# Substitutions in a minibinder against a flavin reductase family protein

The target is a flavin reductase family protein from Acetobacter tropicalis.

Target sequence: MTTLTSDAFRHAMSHFATGVAVVTARGEDGEQGATISALSSVSLDPLMLLICLNRKSSTCRAIEQSGRFGVSILRQSQGAVALHFAGPAKDKQFDDYCVRQEDGLFFVCDALVQIGVEVV

Starting binder sequence: MLAIFVAPPELEPTAEVDDETGRFRLSLRDRNDPRKEFTEEGTGRDDEELVALMIEAAREIVEEYRS

In silico complex, binder last:
Amino acid sequence: MTTLTSDAFRHAMSHFATGVAVVTARGEDGEQGATISALSSVSLDPLMLLICLNRKSSTCRAIEQSGRFGVSILRQSQGAVALHFAGPAKDKQFDDYCVRQEDGLFFVCDALVQIGVEVV
Amino acid sequence: MLAIFVAPPELEPTAEVDDETGRFRLSLRDRNDPRKEFTEEGTGRDDEELVALMIEAAREIVEEYRS
């Protein structure tokens, strides 16, 4: 879960140029999530990304608190999910949209790609 | 703005942004070879410019790391 093969990542990045991603994290106030468009593939080998978030967002706080987050690259058919996580009601419906893993990370269900990240 | 430079475990990326000045610093170090450390800095006037400049800086760091 923490890394993708180079081929899978290249495929996901070709679709990302036309889509969006959702960042998810669990903090002291629970599960948080937000749709982002400021995600860039920096390199495929080694696999590297640059992600930018608004410091005022609850998702940013959760990442700072936990040091861990998930990235879900959405399919083109998942526009409603993107709107949900871009809007104000997103914090109340994670059970409807996400799958949770034993390590505490969680991701958008049926996303094109799901990437776990540990912040150092 | 919070910026996160994500890399595989053998690499140590950092990203820092000073929201008051618009200055940023990105770095990448190889955990197995501390002599391989690469840094790029810059200044953006707003979030949109900062993001663009940081993307360019990150790609320059990777090019240097791979060379």

All structures and outcomes here are computed, so each verdict reflects a predicted interface rather than a measured affinity.

## L2Q+I55E

The L2Q+I55E mutant is superior to the starting design by the score and becomes the parent, the design on which further substitutions are made. Position 2, in the binder's first strand, keeps its backbone pairing with target L53 and its contact with target C60, while the glutamine amide adds a hydrogen bond to target R55. In the binder's helix, E55 rests against target S40 as isoleucine did. The new bond plausibly helps, but the two substitutions are not tested separately.

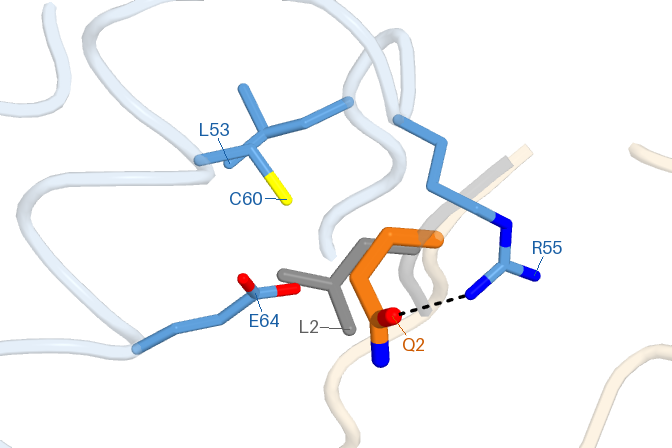
L2Q near target L53, R55, C60 and E64, with the old side chain gray, the new one orange and target residues blue. These views use one predicted model apiece and draw its polar contacts as dashes; a bond that most other predictions lack is treated as absent in the text.

## M54L

M54L is predicted to be tolerated, with no real gain, so the parent stays. Methionine and leucine at this helix position both only graze target L50 and C52. Exchanging similarly sized hydrophobic side chains at the margin of the interface probably changes little.

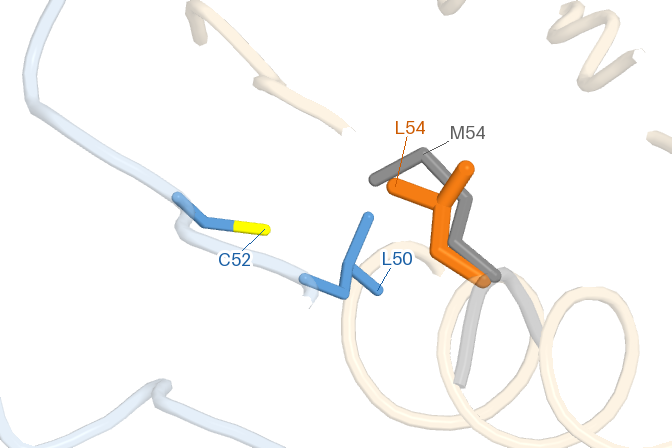
M54L beside target L50 and C52.

## V17Y

With V17Y, the modelled interface deteriorates. Valine, in the binder's second strand, makes only slight contact with target R55, whereas the tyrosine mutant forms a backbone hydrogen bond to it. That bond needs no aromatic ring, and elsewhere binder V62 loses its packing against target V42. The bulky ring may shift how the binder sits, and valine is retained.

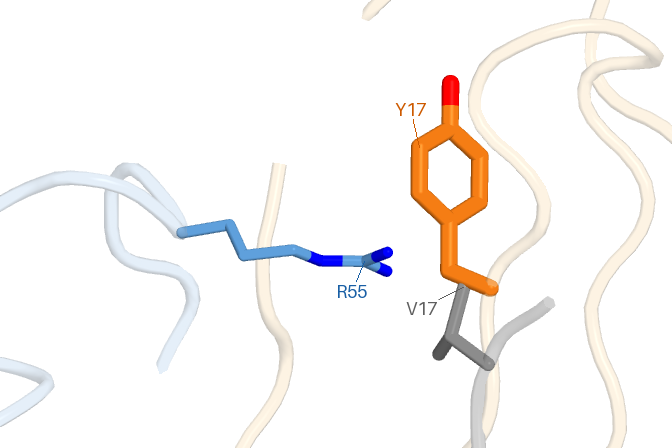
V17Y next to target R55.

## Q2E+A3E

Q2E+A3E comes out far behind in the prediction. In the parent, Q2 hydrogen-bonds to target L53 and R55, and A3 lies lightly against target L50, I51 and C52. The mutant cannot be placed reliably on the target. Although glutamate might seem a good partner for arginine, two adjacent negative charges are probably costly on a strand that meets a largely hydrophobic surface.

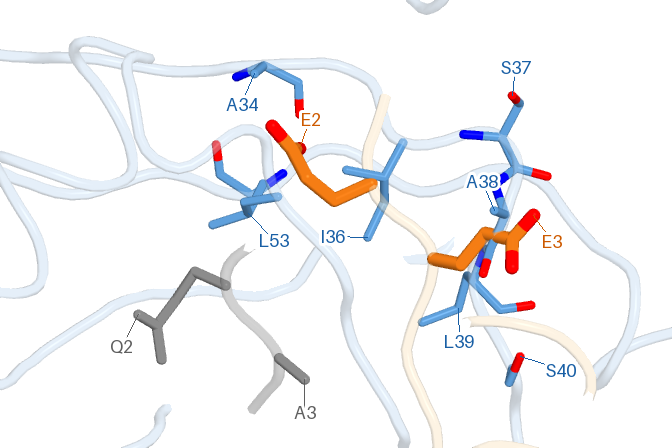
Q2E+A3E laid onto the parent's pose, with target residues including I36, A38, S40 and L53.

## M1W

M1W is predicted to be severely damaging. The binder's N-terminal methionine lies against target C52 and makes a backbone hydrogen bond to target R55. Tryptophan keeps both interactions and also reaches target L53 and N54. These contacts do not explain the drop, but they show that touching more of the target need not improve a design.

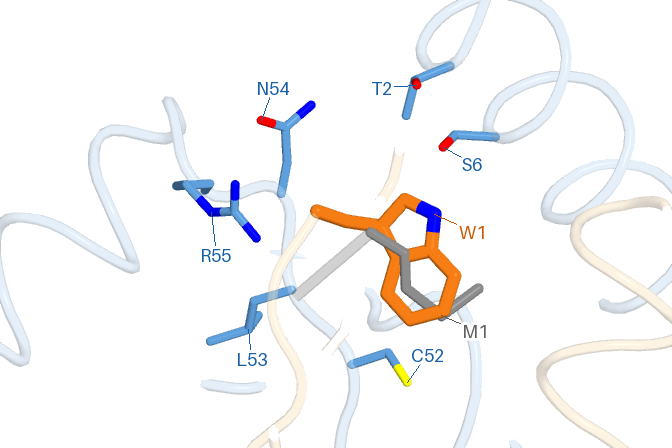
M1W, with the old binder laid onto the new pose, near target C52, L53, N54 and R55.

## A3V+I4V

The A3V+I4V mutant is inferior to the parent by the score. In the first strand, V3 packs against target L50 and C52, which alanine hardly reached. V4 keeps the backbone bond to target I51 and the contact with target F69, but loses isoleucine's reach to target I63. Shortening position 4 may cost more than enlarging position 3 returns, though either change could be responsible.

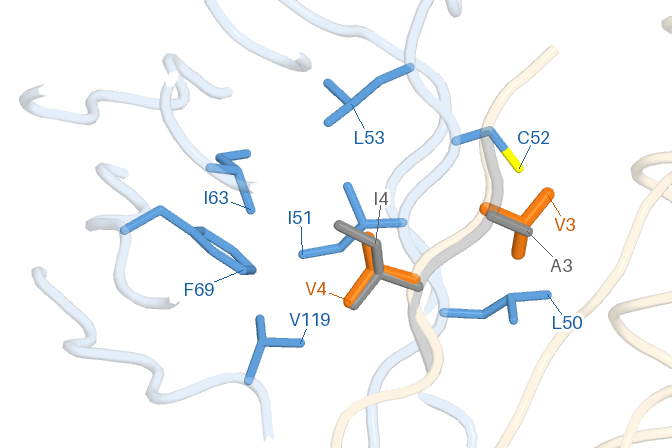
A3V+I4V among target L50, I51, C52, I63 and F69.

## F5L+L28E

F5L+L28E comes out behind the parent in the prediction. Both positions go from marginal contact to real packing: L5 against target M48 and L50, and E28, in the binder's third strand, against target M48. A likely liability is the carboxylate, which would give up water to sit beside a nonpolar methionine. The pair alone cannot tell us what leucine contributes.

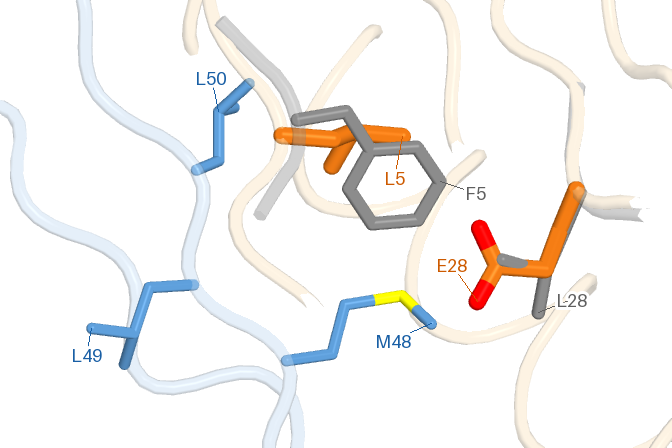
F5L+L28E alongside target M48, L49 and L50.

## R66Y

The modelled interface improves with R66Y, and this mutant becomes the parent. Near the end of the binder's helix, arginine hydrogen-bonded to target S43 and the backbone of target D45. Tyrosine trades those bonds for packing against target P46 and M48, and binder R59 gains a hydrogen bond to the backbone of target S41. Aromatic rings sit well on proline and methionine, which may be worth more here than polar bonds that compete with water.

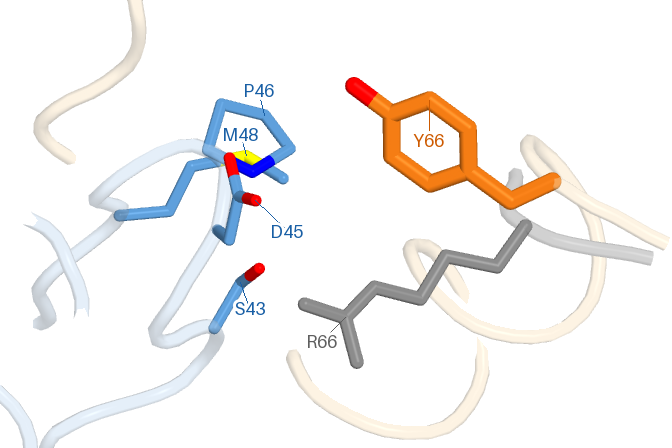
R66Y with target S43, D45, P46 and M48.

## Q2R+F5W

Q2R+F5W is predicted to be damaging. R2 preserves the strand pairing but loses glutamine's hydrogen bond and packing with target R55, and it brings like charges close together. W5 settles against target L50, which phenylalanine only brushed, while neighboring binder V6 loses its packing with target L49. Repulsion, crowding or both could account for the result.

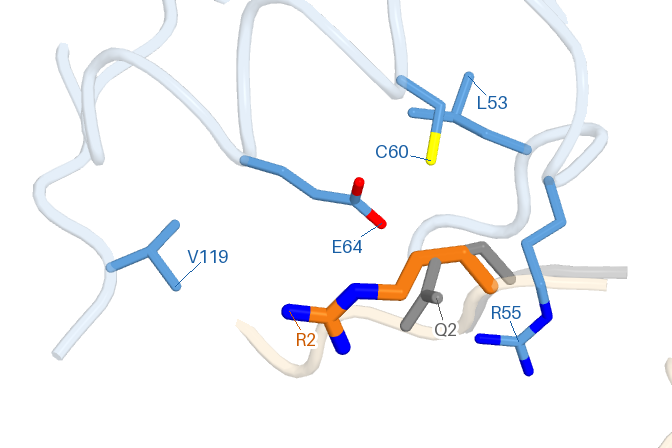
Q2R near target L53, R55, C60 and E64.

## A3F+I4A

By the score, A3F+I4A is far inferior to the parent. F3 gains packing against target L50 and C52. A4 retains the backbone bond to target I51 but gives up the side-chain contacts with target I63 and F69. As with A3V+I4V, bulk added at position 3 fails to offset bulk removed at position 4, suggesting that the isoleucine is an anchor, although neither mutant isolates it.

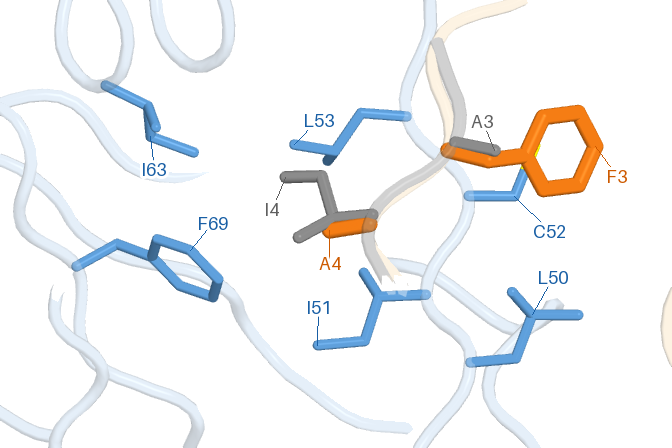
A3F+I4A among target L50, I51, C52, I63 and F69.

## F5L+V6I

F5L+V6I comes out ahead in the prediction, and both substitutions pass into the parent. L5 packs against target L50, where phenylalanine made only glancing contact. I6 keeps valine's backbone bond to target L49 and its packing with target L49 and V117, and now also reaches target I51 and F69. The extra carbon probably fills this hydrophobic patch more fully. Since F5L also appeared in a losing pair, its own contribution remains uncertain.

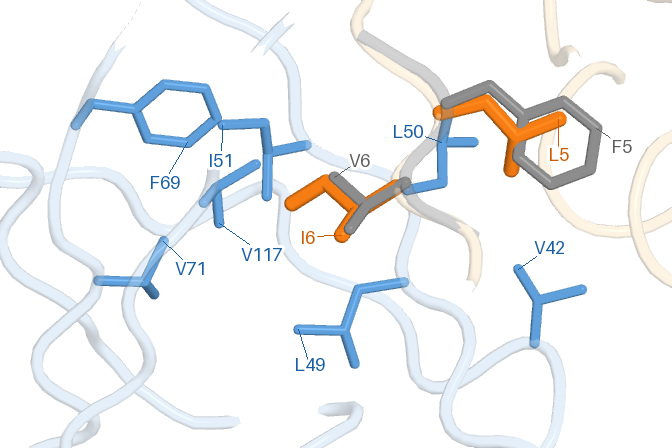
F5L+V6I with target L49, L50, I51, F69 and V117.

## I4V+L5N

With I4V+L5N, the modelled interface deteriorates sharply. The parent's I4 packs against target I51 and F69, and its L5 against target L50, but the mutant yields no trustworthy bound arrangement. Shortening one side chain and making the next polar probably strips too much hydrophobic surface from the middle of the pairing strand.

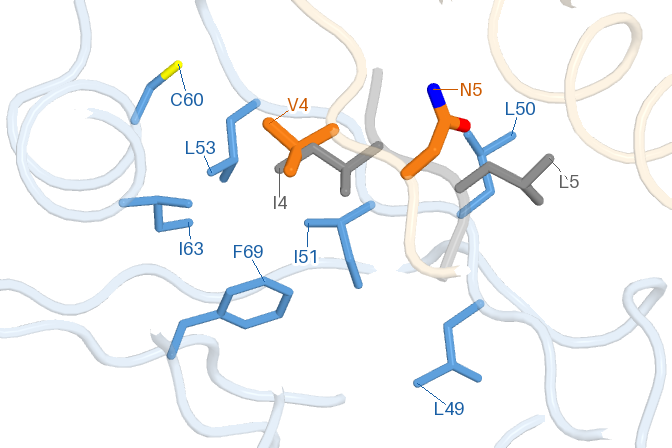
I4V+L5N near target L49, L50, I51, I63 and F69.

## D46N

D46N finishes about level with the parent in the prediction and is not kept. Neither aspartate nor asparagine in this binder loop touches the target consistently, which probably explains why removing the charge matters so little.

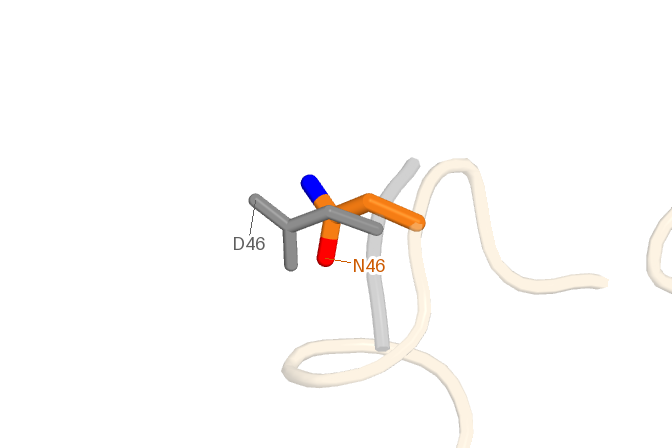
D46N, with no target residue close enough to be drawn.

## M54K+A58V

The M54K+A58V mutant is predicted to be highly damaging. In the parent's helix, M54 skims target L50 and C52, and A58 sits against target V42. No dependable placement emerges for the mutant. Lysine may bring charge too near a nonpolar surface, while branched valine may crowd target V42 or weaken the helix.

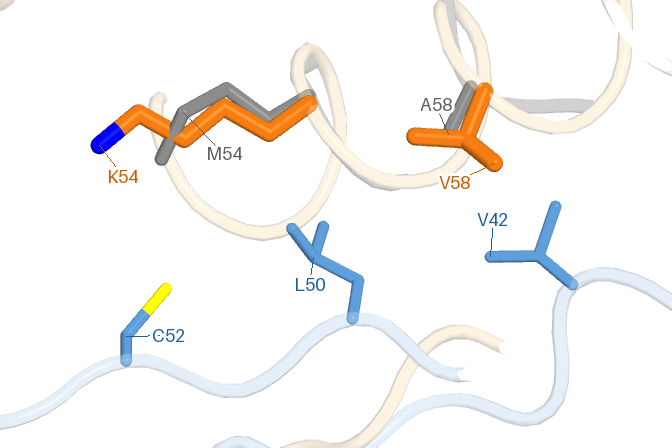
M54K+A58V laid onto the parent's pose, beside target V42, L50 and C52.

## L5E

L5E falls far behind the parent in the prediction. Leucine lay against target L50, whereas with glutamate the binder's position on the target becomes uncertain. This single substitution isolates position 5, and the likely cause is the cost of burying a charge against a hydrophobic strand. That reading also fits the result for polar asparagine in I4V+L5N.

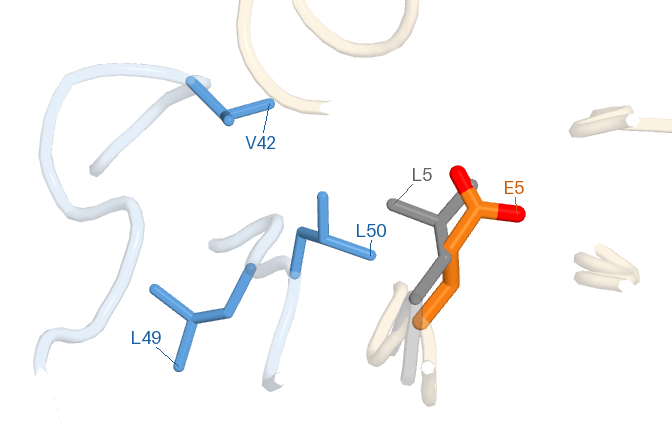
L5E next to target V42, L49 and L50.

## Q2F+Y66Q

Q2F+Y66Q is inferior by the score. F2 maintains the contacts with target L53 and C60 but no longer engages target R55. Q66 still touches target P46 and adds a hydrogen bond to the backbone of target D45. The result fits a preference for an amide at position 2 and a ring at position 66, without showing which loss matters more.

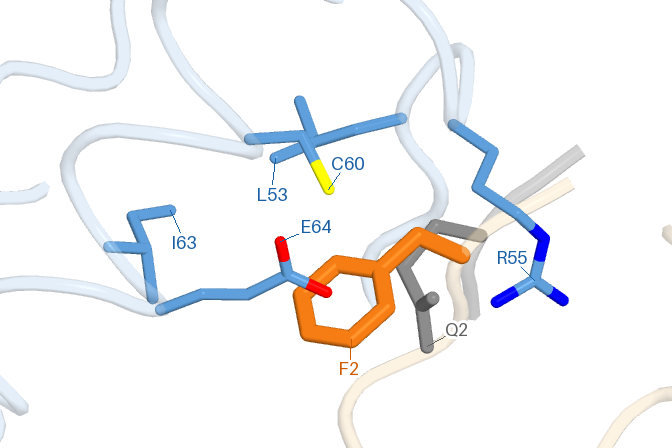
Q2F near target L53, R55, C60 and I63.

## V62I

The modelled interface is essentially unchanged by V62I, so valine stays. From the binder's helix, V62 contacts target M48, and isoleucine extends this to target V42 and S43. There seems to be room for another carbon here, but little reward for it.

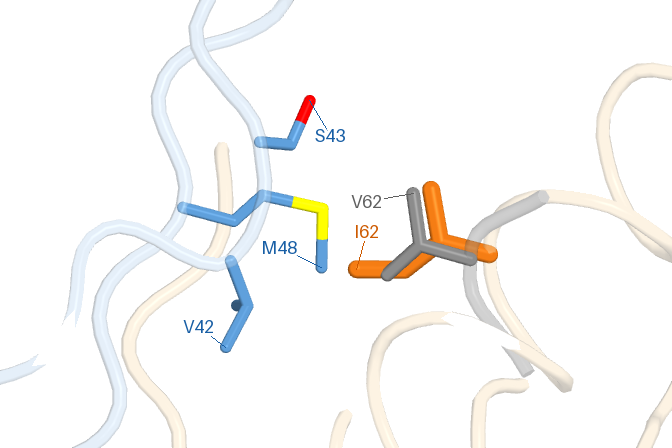
V62I with target V42, S43 and M48.

## E55Y

E55Y is predicted to be damaging. Glutamate in the binder's helix simply rests against target S40. Tyrosine packs against target S40, V42 and L50 and hydrogen-bonds to the backbone of target A38, S40 and L50. Meanwhile, binder Q2 loses its packing with target L53 and R55. The richer local contacts do not explain the outcome, though accommodating the ring may disturb the first strand.

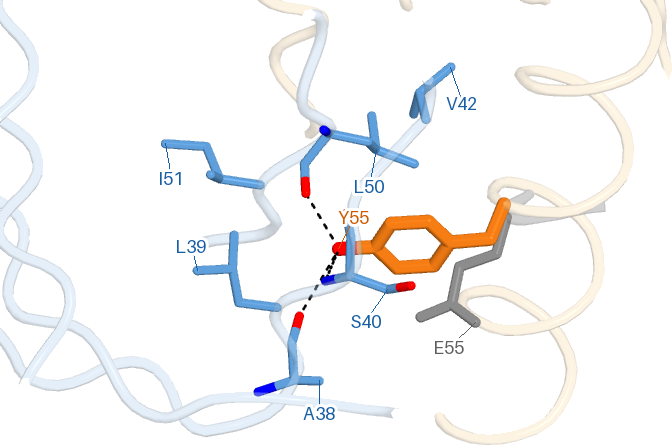
E55Y among target A38, S40, V42 and L50.

## L28M+V62T

L28M+V62T proves far inferior by the score. Both positions keep their contact with target M48, and T62 adds target V42, while binder Q2 again loses packing with target L53 and R55. Threonine's hydroxyl may be poorly suited to these nonpolar neighbors, but the modest contact changes do not account for so large a decline.

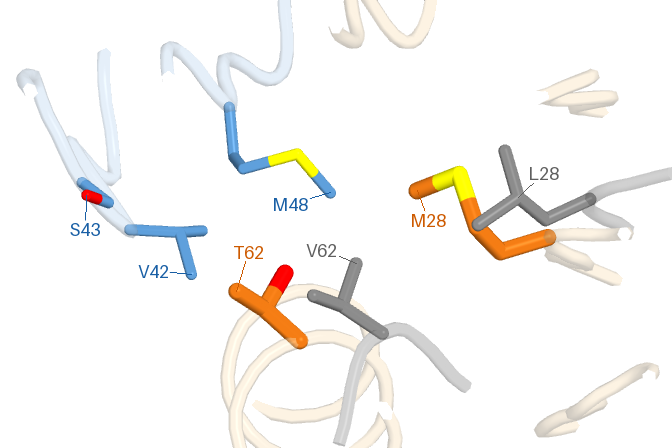
L28M+V62T beside target V42, S43 and M48.

## The resulting design

The best design is the parent established by F5L+V6I. It carries L2Q+F5L+V6I+I55E+R66Y, comes out far ahead of the starting design in the prediction, and has a confidently modelled interface.

Final binder sequence: MQAILIAPPELEPTAEVDDETGRFRLSLRDRNDPRKEFTEEGTGRDDEELVALMEEAAREIVEEYYS

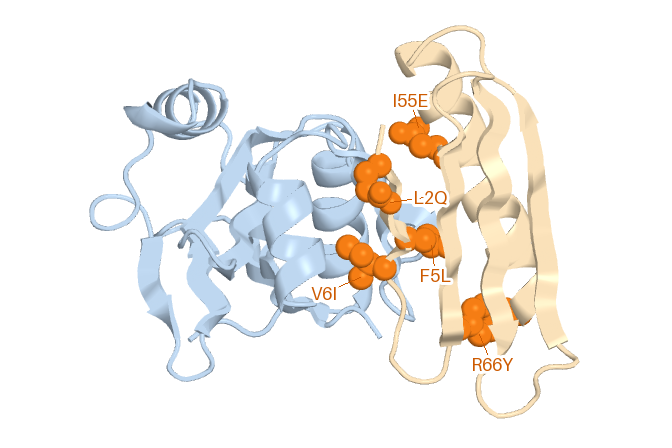
The whole final complex, with the target pale blue, the binder pale orange and side chains that differ from the start as orange spheres.

## What this target wants from a binder

The predictions favor a binder strand that pairs with a target strand, with binder positions 2, 4 and 6 making backbone hydrogen bonds to target L53, I51 and L49. Medium-sized aliphatic side chains do best along its core: I4 and I6 against target I51 and F69, and L5 against target L50. At the polar end, glutamine is the favored residue at position 2, joining binder D19, which forms a salt bridge, and binder M1 and V17 in engaging target R55.

The binder's helix supplies a second contact surface. The favored arrangement has small A58 against target V42, R59 hydrogen-bonding to target S40 and S41, valine or isoleucine at position 62 against target M48, and aromatic Y66 against target P46. Binder L28 also covers target M48, while positions 46 and 54 tolerate the conservative changes tried.

The predictions disfavor charge at binder position 5 and large aromatic rings at positions 1, 17 and 55, even when these add contacts. Paired substitutions suggest also avoiding a smaller residue at position 4, and charged or polar side chains facing the target's hydrophobic stretch from M48 to C52.